# Side-chain edits in a nanobody against holo-[acyl-carrier-protein] synthase

Target, a bacterial holo-[acyl-carrier-protein] synthase: MTIFGTGIDLVEIKRFADVVDRFGERFLKRVFTESELAYCLSRPNFEMHLAARFAAKEAVSKALGTGWGSFSWRDIEVNNDPSGAPKVNLSGGAAKIFAESKGEGMLISISHTKDMAIAQAIIIKGKREEG

Starting nanobody: QLQLVESGGGLVQPGGSLRLSCEASGFTVSRNQMYWYRQAPGKQRELVAFISSNGLTIYADSVKGRFTISRDNAKNTVYLQMNSLRPEDTAIYYCVTVYQEGPRDVKYWGKGTPVTVSS

The two are predicted to dock like this:
Amino acid sequence: MTIFGTGIDLVEIKRFADVVDRFGERFLKRVFTESELAYCLSRPNFEMHLAARFAAKEAVSKALGTGWGSFSWRDIEVNNDPSGAPKVNLSGGAAKIFAESKGEGMLISISHTKDMAIAQAIIIKGKREEG
Amino acid sequence: QLQLVESGGGLVQPGGSLRLSCEASGFTVSRNQMYWYRQAPGKQRELVAFISSNGLTIYADSVKGRFTISRDNAKNTVYLQMNSLRPEDTAIYYCVTVYQEGPRDVKYWGKGTPVTVSS
């Protein structure tokens, strides 16, 4: 198993919430998919959940290594699987870049406090370890 | 204790308007996220409109420009002004809030108010 890319991003939740308050619905719909908004807005601390997804999108973008010029924020969608674990669904330009990479899998991890959200993304290849 | 009571639904012709009201008790509307959801027959519940404690509003794409969520803090009431109504807006409309009870999120739903849009 080989790591082909990694990204990490740290987001201060209060600063993110200030951006949301200043720019409102237009900003949110530019960055987040309808599925992401439906989930996050349903939670009592919705701004923390959005900040965590924003961190995840940044981490994935860094792991892909091309920056945001090649795809949009909405091309990186963060959803929870049935177990509650976060998963990334790539579309559009992000999916194209990932398909052209040597990577075969994308893993994310997300953690937060009341003040900060952090996300990590790892692009992997191979699972034929040993062995 | 915590209660959400919707009113204002009814039968209306296409192109008409209705204003739904949601009177809250047991908590303060201005300190909480408030929602309107709807459920059409045979469909899943969907978010229609959201208003945060800070006044941020978000709308489903299907209603944007036609519906407006607002609140009256003095009356502890949330409104949904629905203009240019269409038959596909026919649904039961629910007032909703979410509250954290210990380690879990709990959604509190009103009983709903039916809206029928037909000729």
């Amino acid at each position: 198993m080989t790591i082909f890319g990694t990204g990490i991003d740290l987001v201060e939740i209060k600063r993110f919430a200030d951006v949301v308050d200043r720019f409102g619905e237009r900003f949110l719909k530019r960055v987040f998919t309808e599925s992401e908004l439906a989930y996050c807005l349903s939670r009592p601390n919705f701004e923390m959940h959005l900040a965590a997804r924003f961190a995840a999108k940044e981490a994935v973008s860094k792991a892909l290594g091309t920056g945001w010029g090649s795809f949009s924020w909405r091309d990186i969608e963060v959803n929870n699987d049935p177990s509650g674990a976060p998963k990334v669904n790539l579309s559009g330009g992000a999916a194209k870049i990932f398909a052209e990479s040597k990577g075969e899998g994308m893993l994310i991890s997300i953690s937060h406090t009341k003040d900060m959200a952090i996300a990590q993304a790892i692009i992997i290849k191979g699972k034929r370890e040993e062995g | 204790q915590l209660q959400l009571v919707e009113s204002g639904g009814g039968l209306v012709q296409p192109g008409g308007s209705l204003r739904l009201s949601c009177e809250a008790s047991g908590f303060t509307v201005s300190r909480n996220q408030m929602y309107w959801y709807r459920q059409a027959p045979g469909k899943q519940r969907e978010l229609v409109a959201f208003i945060s404690s800070n006044g941020l509003t978000i709308y489903a794409d299907s209603v944007k420009g036609r519906f407006t969520i607002s609140r009256d803090n003095a009356k502890n009431t949330v409104y949904l002004q629905m203009n240019s109504l269409r038959p596909e807006d026919t649904a039961i409309y629910y007032c909703v809030t979410v509250y954290q009870e210990g380690p879990r999120d709990v959604k509190y739903w009103g009983k709903g108010t039916p809206v029928t849009v037909s000729s």

The site comprised helical and loop residues between target V20 and E47. Nanobody CDR1 and CDR2 met the target's hydrophobic L41 and F46, while CDR3 lay against its loop residues R43 and P44. CDR2 and the adjoining framework also reached a charged edge formed by target E25, K29 and E34.

All structures and binding effects described here were computed, and none was measured. Numbering is sequential along each chain and follows no antibody scheme. Each mutant was made from, and compared with, the working design, meaning the best sequence up to that point.

## D105T

In CDR3, D105 formed a salt bridge with target R43 and rested against P44. Replacing it with threonine sharply decreased predicted affinity. The mutant could not be placed reliably on the target, plausibly because a neutral side chain could not supply the charge pairing.

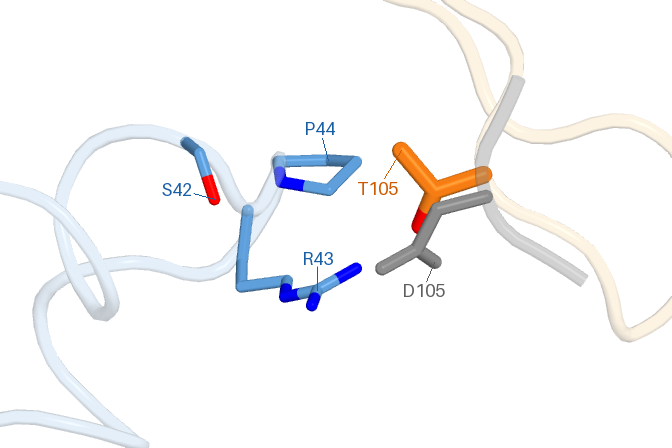
D105T beside target S42, R43 and P44, with the old side chain in gray, the new one in orange and target residues in blue. Each close-up shows one of several predicted models, with close polar atoms joined by dashes; the text goes by what most predictions agree on, which may be fewer bonds.

## Q33N

Q33 in CDR1 hydrogen-bonded to the backbone of target L41 and R43 and touched P44 and F46. Predicted binding improved with asparagine, and the edit was kept. N33 bonded to the P44 backbone instead and retained F46, while nanobody D61 gained a backbone hydrogen bond with target E34. The shorter amide may have let the nanobody settle differently.

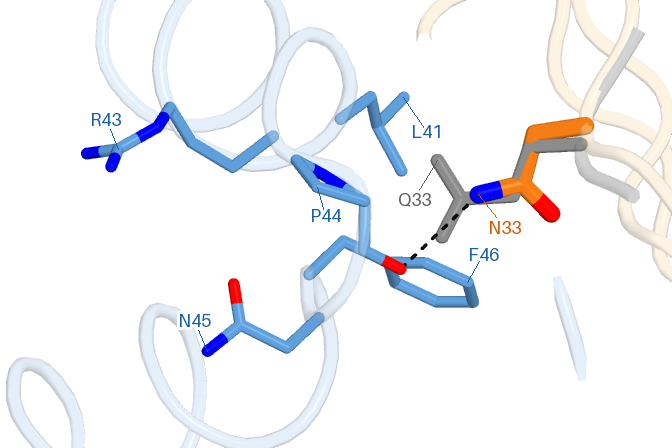
Q33N with target L41, R43, P44 and F46.

## I58Y

The CDR2 residue I58 lay against target E25, L28 and L41. Tyrosine increased predicted affinity and entered the working design. Its ring kept E25 and L41 and exchanged L28 for K29 and L37, while nanobody L56 gained target V20. The larger side chain probably covered this helical surface more fully.

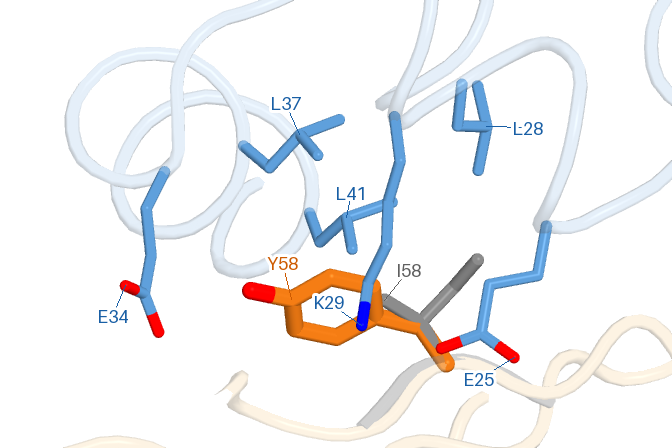
I58Y among target E25, L28, K29, L37 and L41.

## L56I

Nearby in CDR2, L56 contacted target V20, G24, L28 and F46. With isoleucine, predicted binding was reduced, so leucine stayed. I56 reached only V20 and D21, and nanobody Y58 lost target E25. Branching closer to the backbone apparently suited this hydrophobic patch less well.

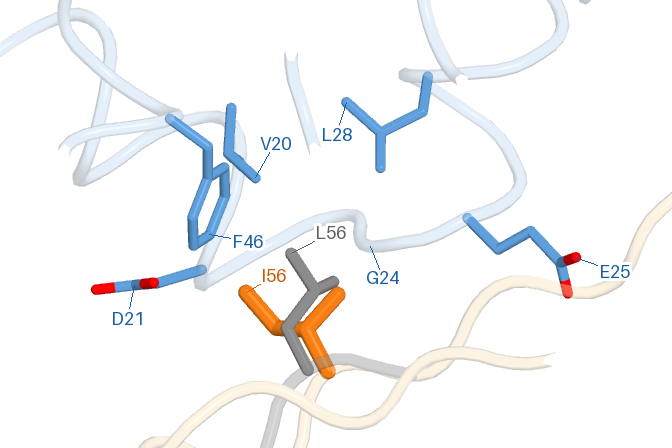
L56I near target V20, D21, G24, L28 and F46.

## Y58K

Lysine replaced nanobody Y58, whose ring spanned target E25, K29, L37 and L41. Predicted affinity decreased greatly, and no dependable binding orientation emerged. Loss of the broad ring and a positive charge near target K29 may both have contributed.

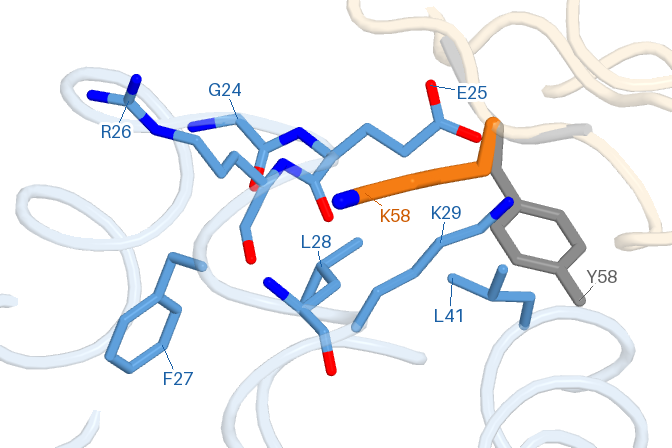
Y58K laid onto the earlier design's pose, with target E25, L28, K29 and L41.

## N33M

In the working design, the steady partner of nanobody N33 was target F46. Methionine strongly reduced predicted binding and left the complex poorly defined. Both amides had been able to hydrogen-bond to the target backbone from here, which suggests that a nonpolar side chain was a poor match.

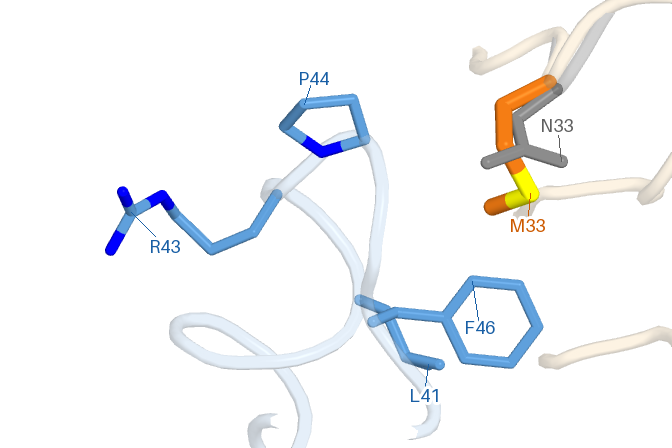
N33M superimposed on the earlier design's pose, beside target L41, R43, P44 and F46.

## Y58L+V98L+D105W+K107N

Nanobody Y58 covered target E25, K29, L37 and L41. In CDR3, V98 touched target P44, D105 paired with R43, and K107 grazed S42. Together, the edits caused a large decrease in predicted affinity.

L58 traded target K29 for L28, L98 reached R43 as well as P44, and N107 had no lasting partner. W105 met P44 without the salt bridge, and nanobody N33 lost target F46. The missing charge pair was a plausible cause, although no edit was isolated.

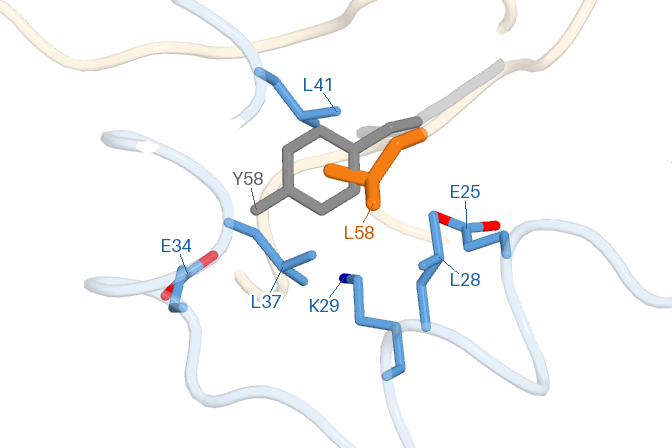
The Y58L edit among target E25, L28, K29, L37 and L41.

## Y99R

Y99 in CDR3 only brushed target P44. Predicted binding was essentially unchanged by arginine, and tyrosine was retained. R99 made no persistent contact, consistent with a position at the margin of the interface.

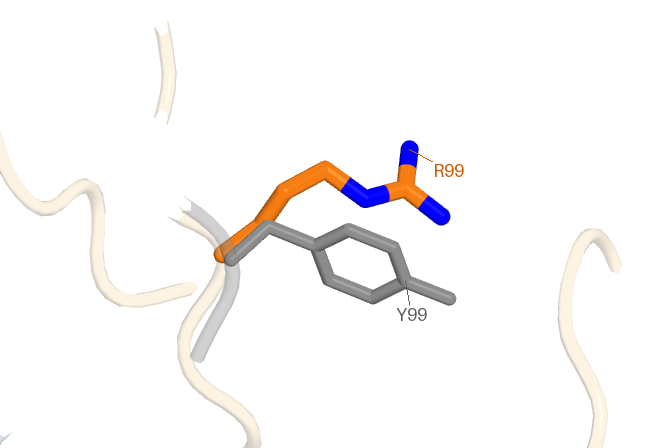
Y99R, with no target residue close enough to be drawn.

## K107D

Nanobody K107 made only glancing contact with target S42. Reversing its charge decreased predicted affinity steeply, and the mutant had no well-defined placement. So faint an original contact did not explain the loss.

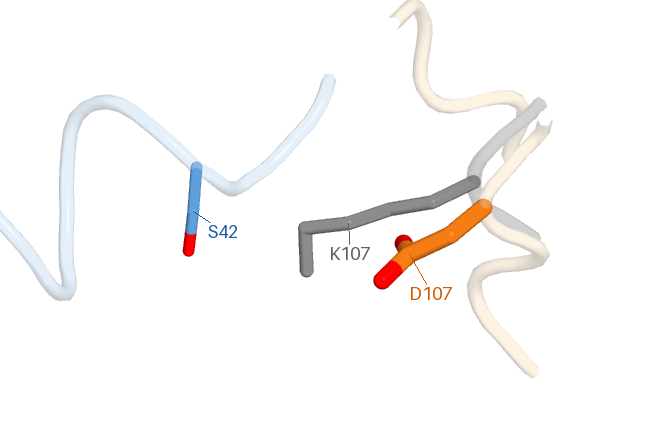
K107D beside target S42.

## F50W+L56P+Y58L+D105E

In CDR2, F50 touched target L41 and F46, L56 covered the patch around V20 and L28, and Y58 lay across the one around K29 and L37. Nanobody D105 paired with target R43. Predicted binding was greatly reduced in this mutant, and its contacts could not be assigned. Extra bulk at 50, a constrained backbone at 56, a lost ring at 58 or a longer acid at 105 could each have mattered.

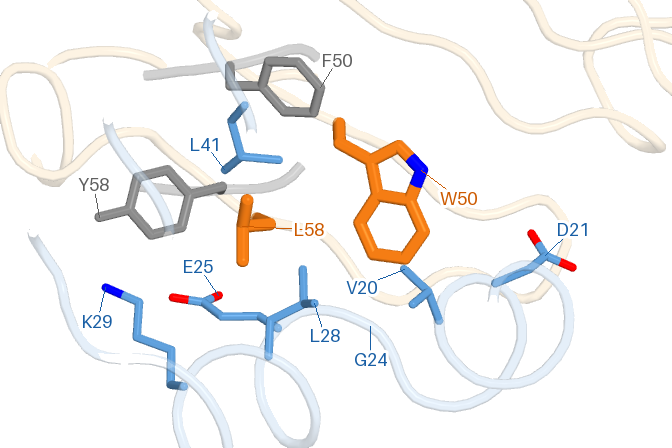
Y58L and F50W with target V20, E25, L28, K29 and L41.

## Y35W

Y35 in CDR1 hydrogen-bonded to the backbone of target L41 and pressed against L41 and S42. Predicted affinity decreased markedly with tryptophan. W35 preserved the L41 interactions but lost S42. Elsewhere, nanobody L47 gained target L41 and N33 lost F46, suggesting that the larger ring shifted the surrounding interface.

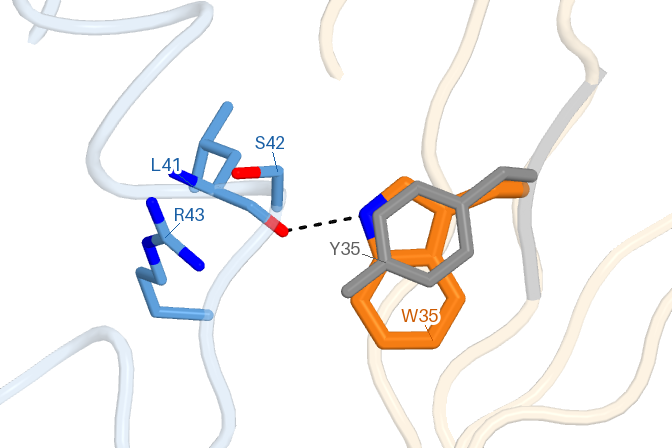
Y35W against target L41, S42 and R43.

## T28S+N33Q+N54K+T57V

In CDR1, T28 had no regular partner and N33 touched target F46. In CDR2, N54 and T57 skimmed target D21 and E25, respectively. The combination improved predicted binding and became the working design.

K54 formed a salt bridge with target D21, and the restored Q33 bonded to the R43 backbone while contacting P44 and F46. S28 and V57 added no contacts, and Y58 lost target E25. The new charge pair was a likely contributor, since glutamine at 33 had earlier fared worse than asparagine, but its effect was not separated from the others.

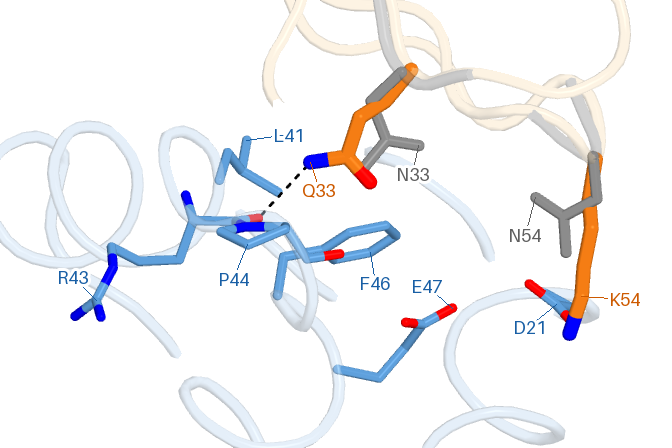
N33Q and N54K with target D21, R43, P44 and F46.

## F50Y

Nanobody F50 sat against target L41 and F46. Adding a hydroxyl to make tyrosine severely reduced predicted binding. No trustworthy arrangement of the complex was found, perhaps because this hydrophobic contact could not accommodate an added polar group.

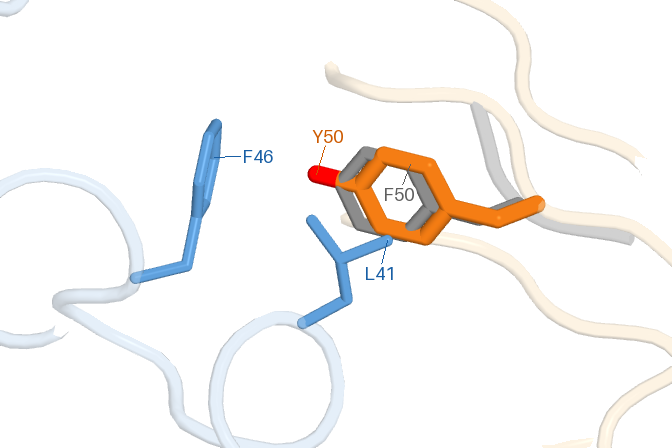
F50Y beside target L41 and F46.

## Y99N

Asparagine replaced nanobody Y99, which still lay at the fringe of target P44. Predicted affinity stayed about the same, and the edit was not adopted. N99 made a similarly faint contact, so the ring appeared to contribute little.

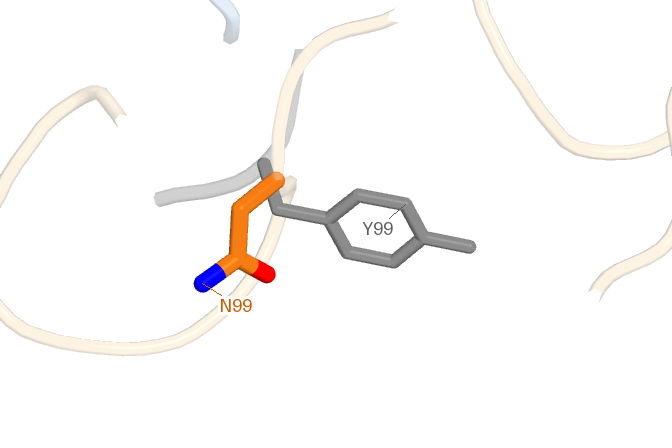
Y99N, with no target residue within drawing distance.

## Y35F+S52K+Y58H+Y99R

Nanobody Y35 bonded to the target L41 backbone, S52 touched F46, Y58 covered K29, L37 and L41, and Y99 grazed P44. This mutant showed a large decrease in predicted affinity, and its position on the target was uncertain. Because Y99R alone had been neutral, the likelier causes were the lost hydroxyl at 35, the long charged side chain at 52 or the smaller ring at 58.

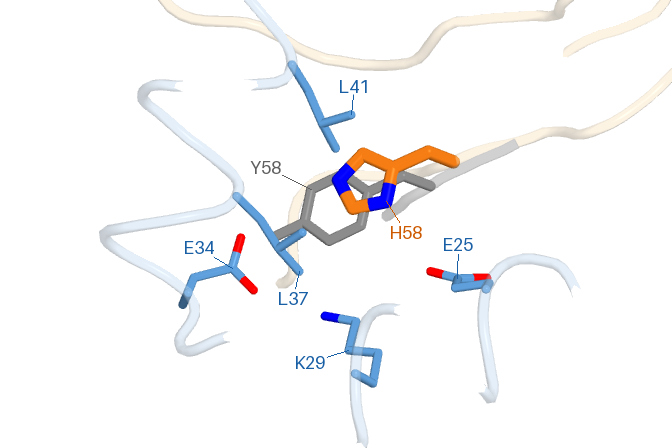
The Y58H edit near target E25, K29, L37 and L41.

## V57T+Y99F+Q100K+E101D

Nanobody V57 lightly touched target E25. In CDR3, Y99 brushed target P44, Q100 rested against it, and E101 had no stable partner. Predicted binding was about unchanged, and the working design stood. Each new residue behaved like its predecessor, while Y58 regained target E25, suggesting that these peripheral positions allowed some variation.

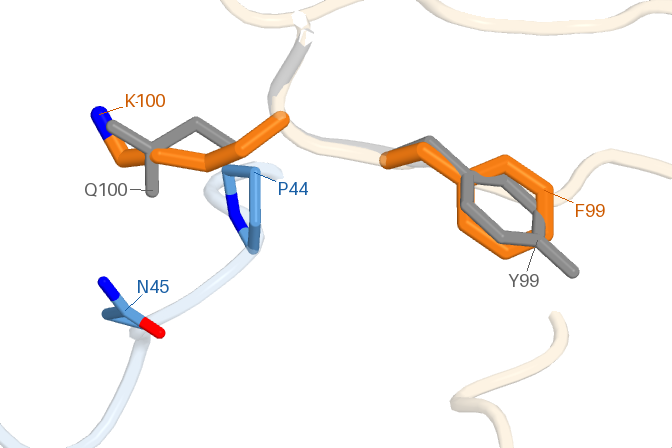
Q100K and Y99F near target P44 and N45.

## What the predictions favor at this site

The best design carried T28S+N54K+T57V+I58Y, with position 33 returned to glutamine. Its predicted binding was greatly improved over the start, and its interface was modelled with confidence.

Final nanobody: QLQLVESGGGLVQPGGSLRLSCEASGFSVSRNQMYWYRQAPGKQRELVAFISSKGLVYYADSVKGRFTISRDNAKNTVYLQMNSLRPEDTAIYYCVTVYQEGPRDVKYWGKGTPVTVSS

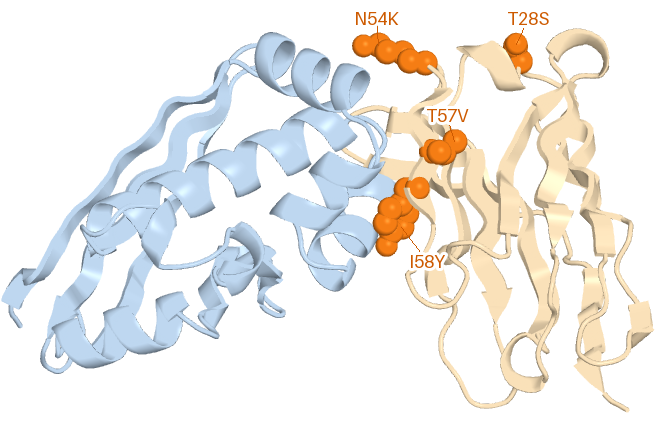
The final complex, with the target in pale blue, the nanobody in pale orange and side chains that differ from the start as orange spheres.

The predictions favor a closely fitted hydrophobic center: nanobody F50 against target L41 and F46, a small S52 beside F46, L56 across V20, G24, L28 and F46, and Y58 over K29, L37 and L41. Next to this center, they favor tyrosine at 35 and an amide at 33, both able to hydrogen-bond to the target backbone.

Around the rim, the preferred design matches charges, pairing nanobody D105 with target R43 and K54 with D21, although K54 was tested only in combination. Framework D61 and K64 pair with target K29 and E25 but were never varied. Nanobody V98 and Q100 cover target P44, while position 99 accepts quite different side chains.

The edits to avoid are those that remove the acid at 105, put lysine at 58 or methionine at 33, or reverse the charge at 107, the last for reasons the contacts leave unclear. Chemical similarity offers little protection at the center, where F50Y, Y35W and, less severely, L56I each decreased predicted affinity.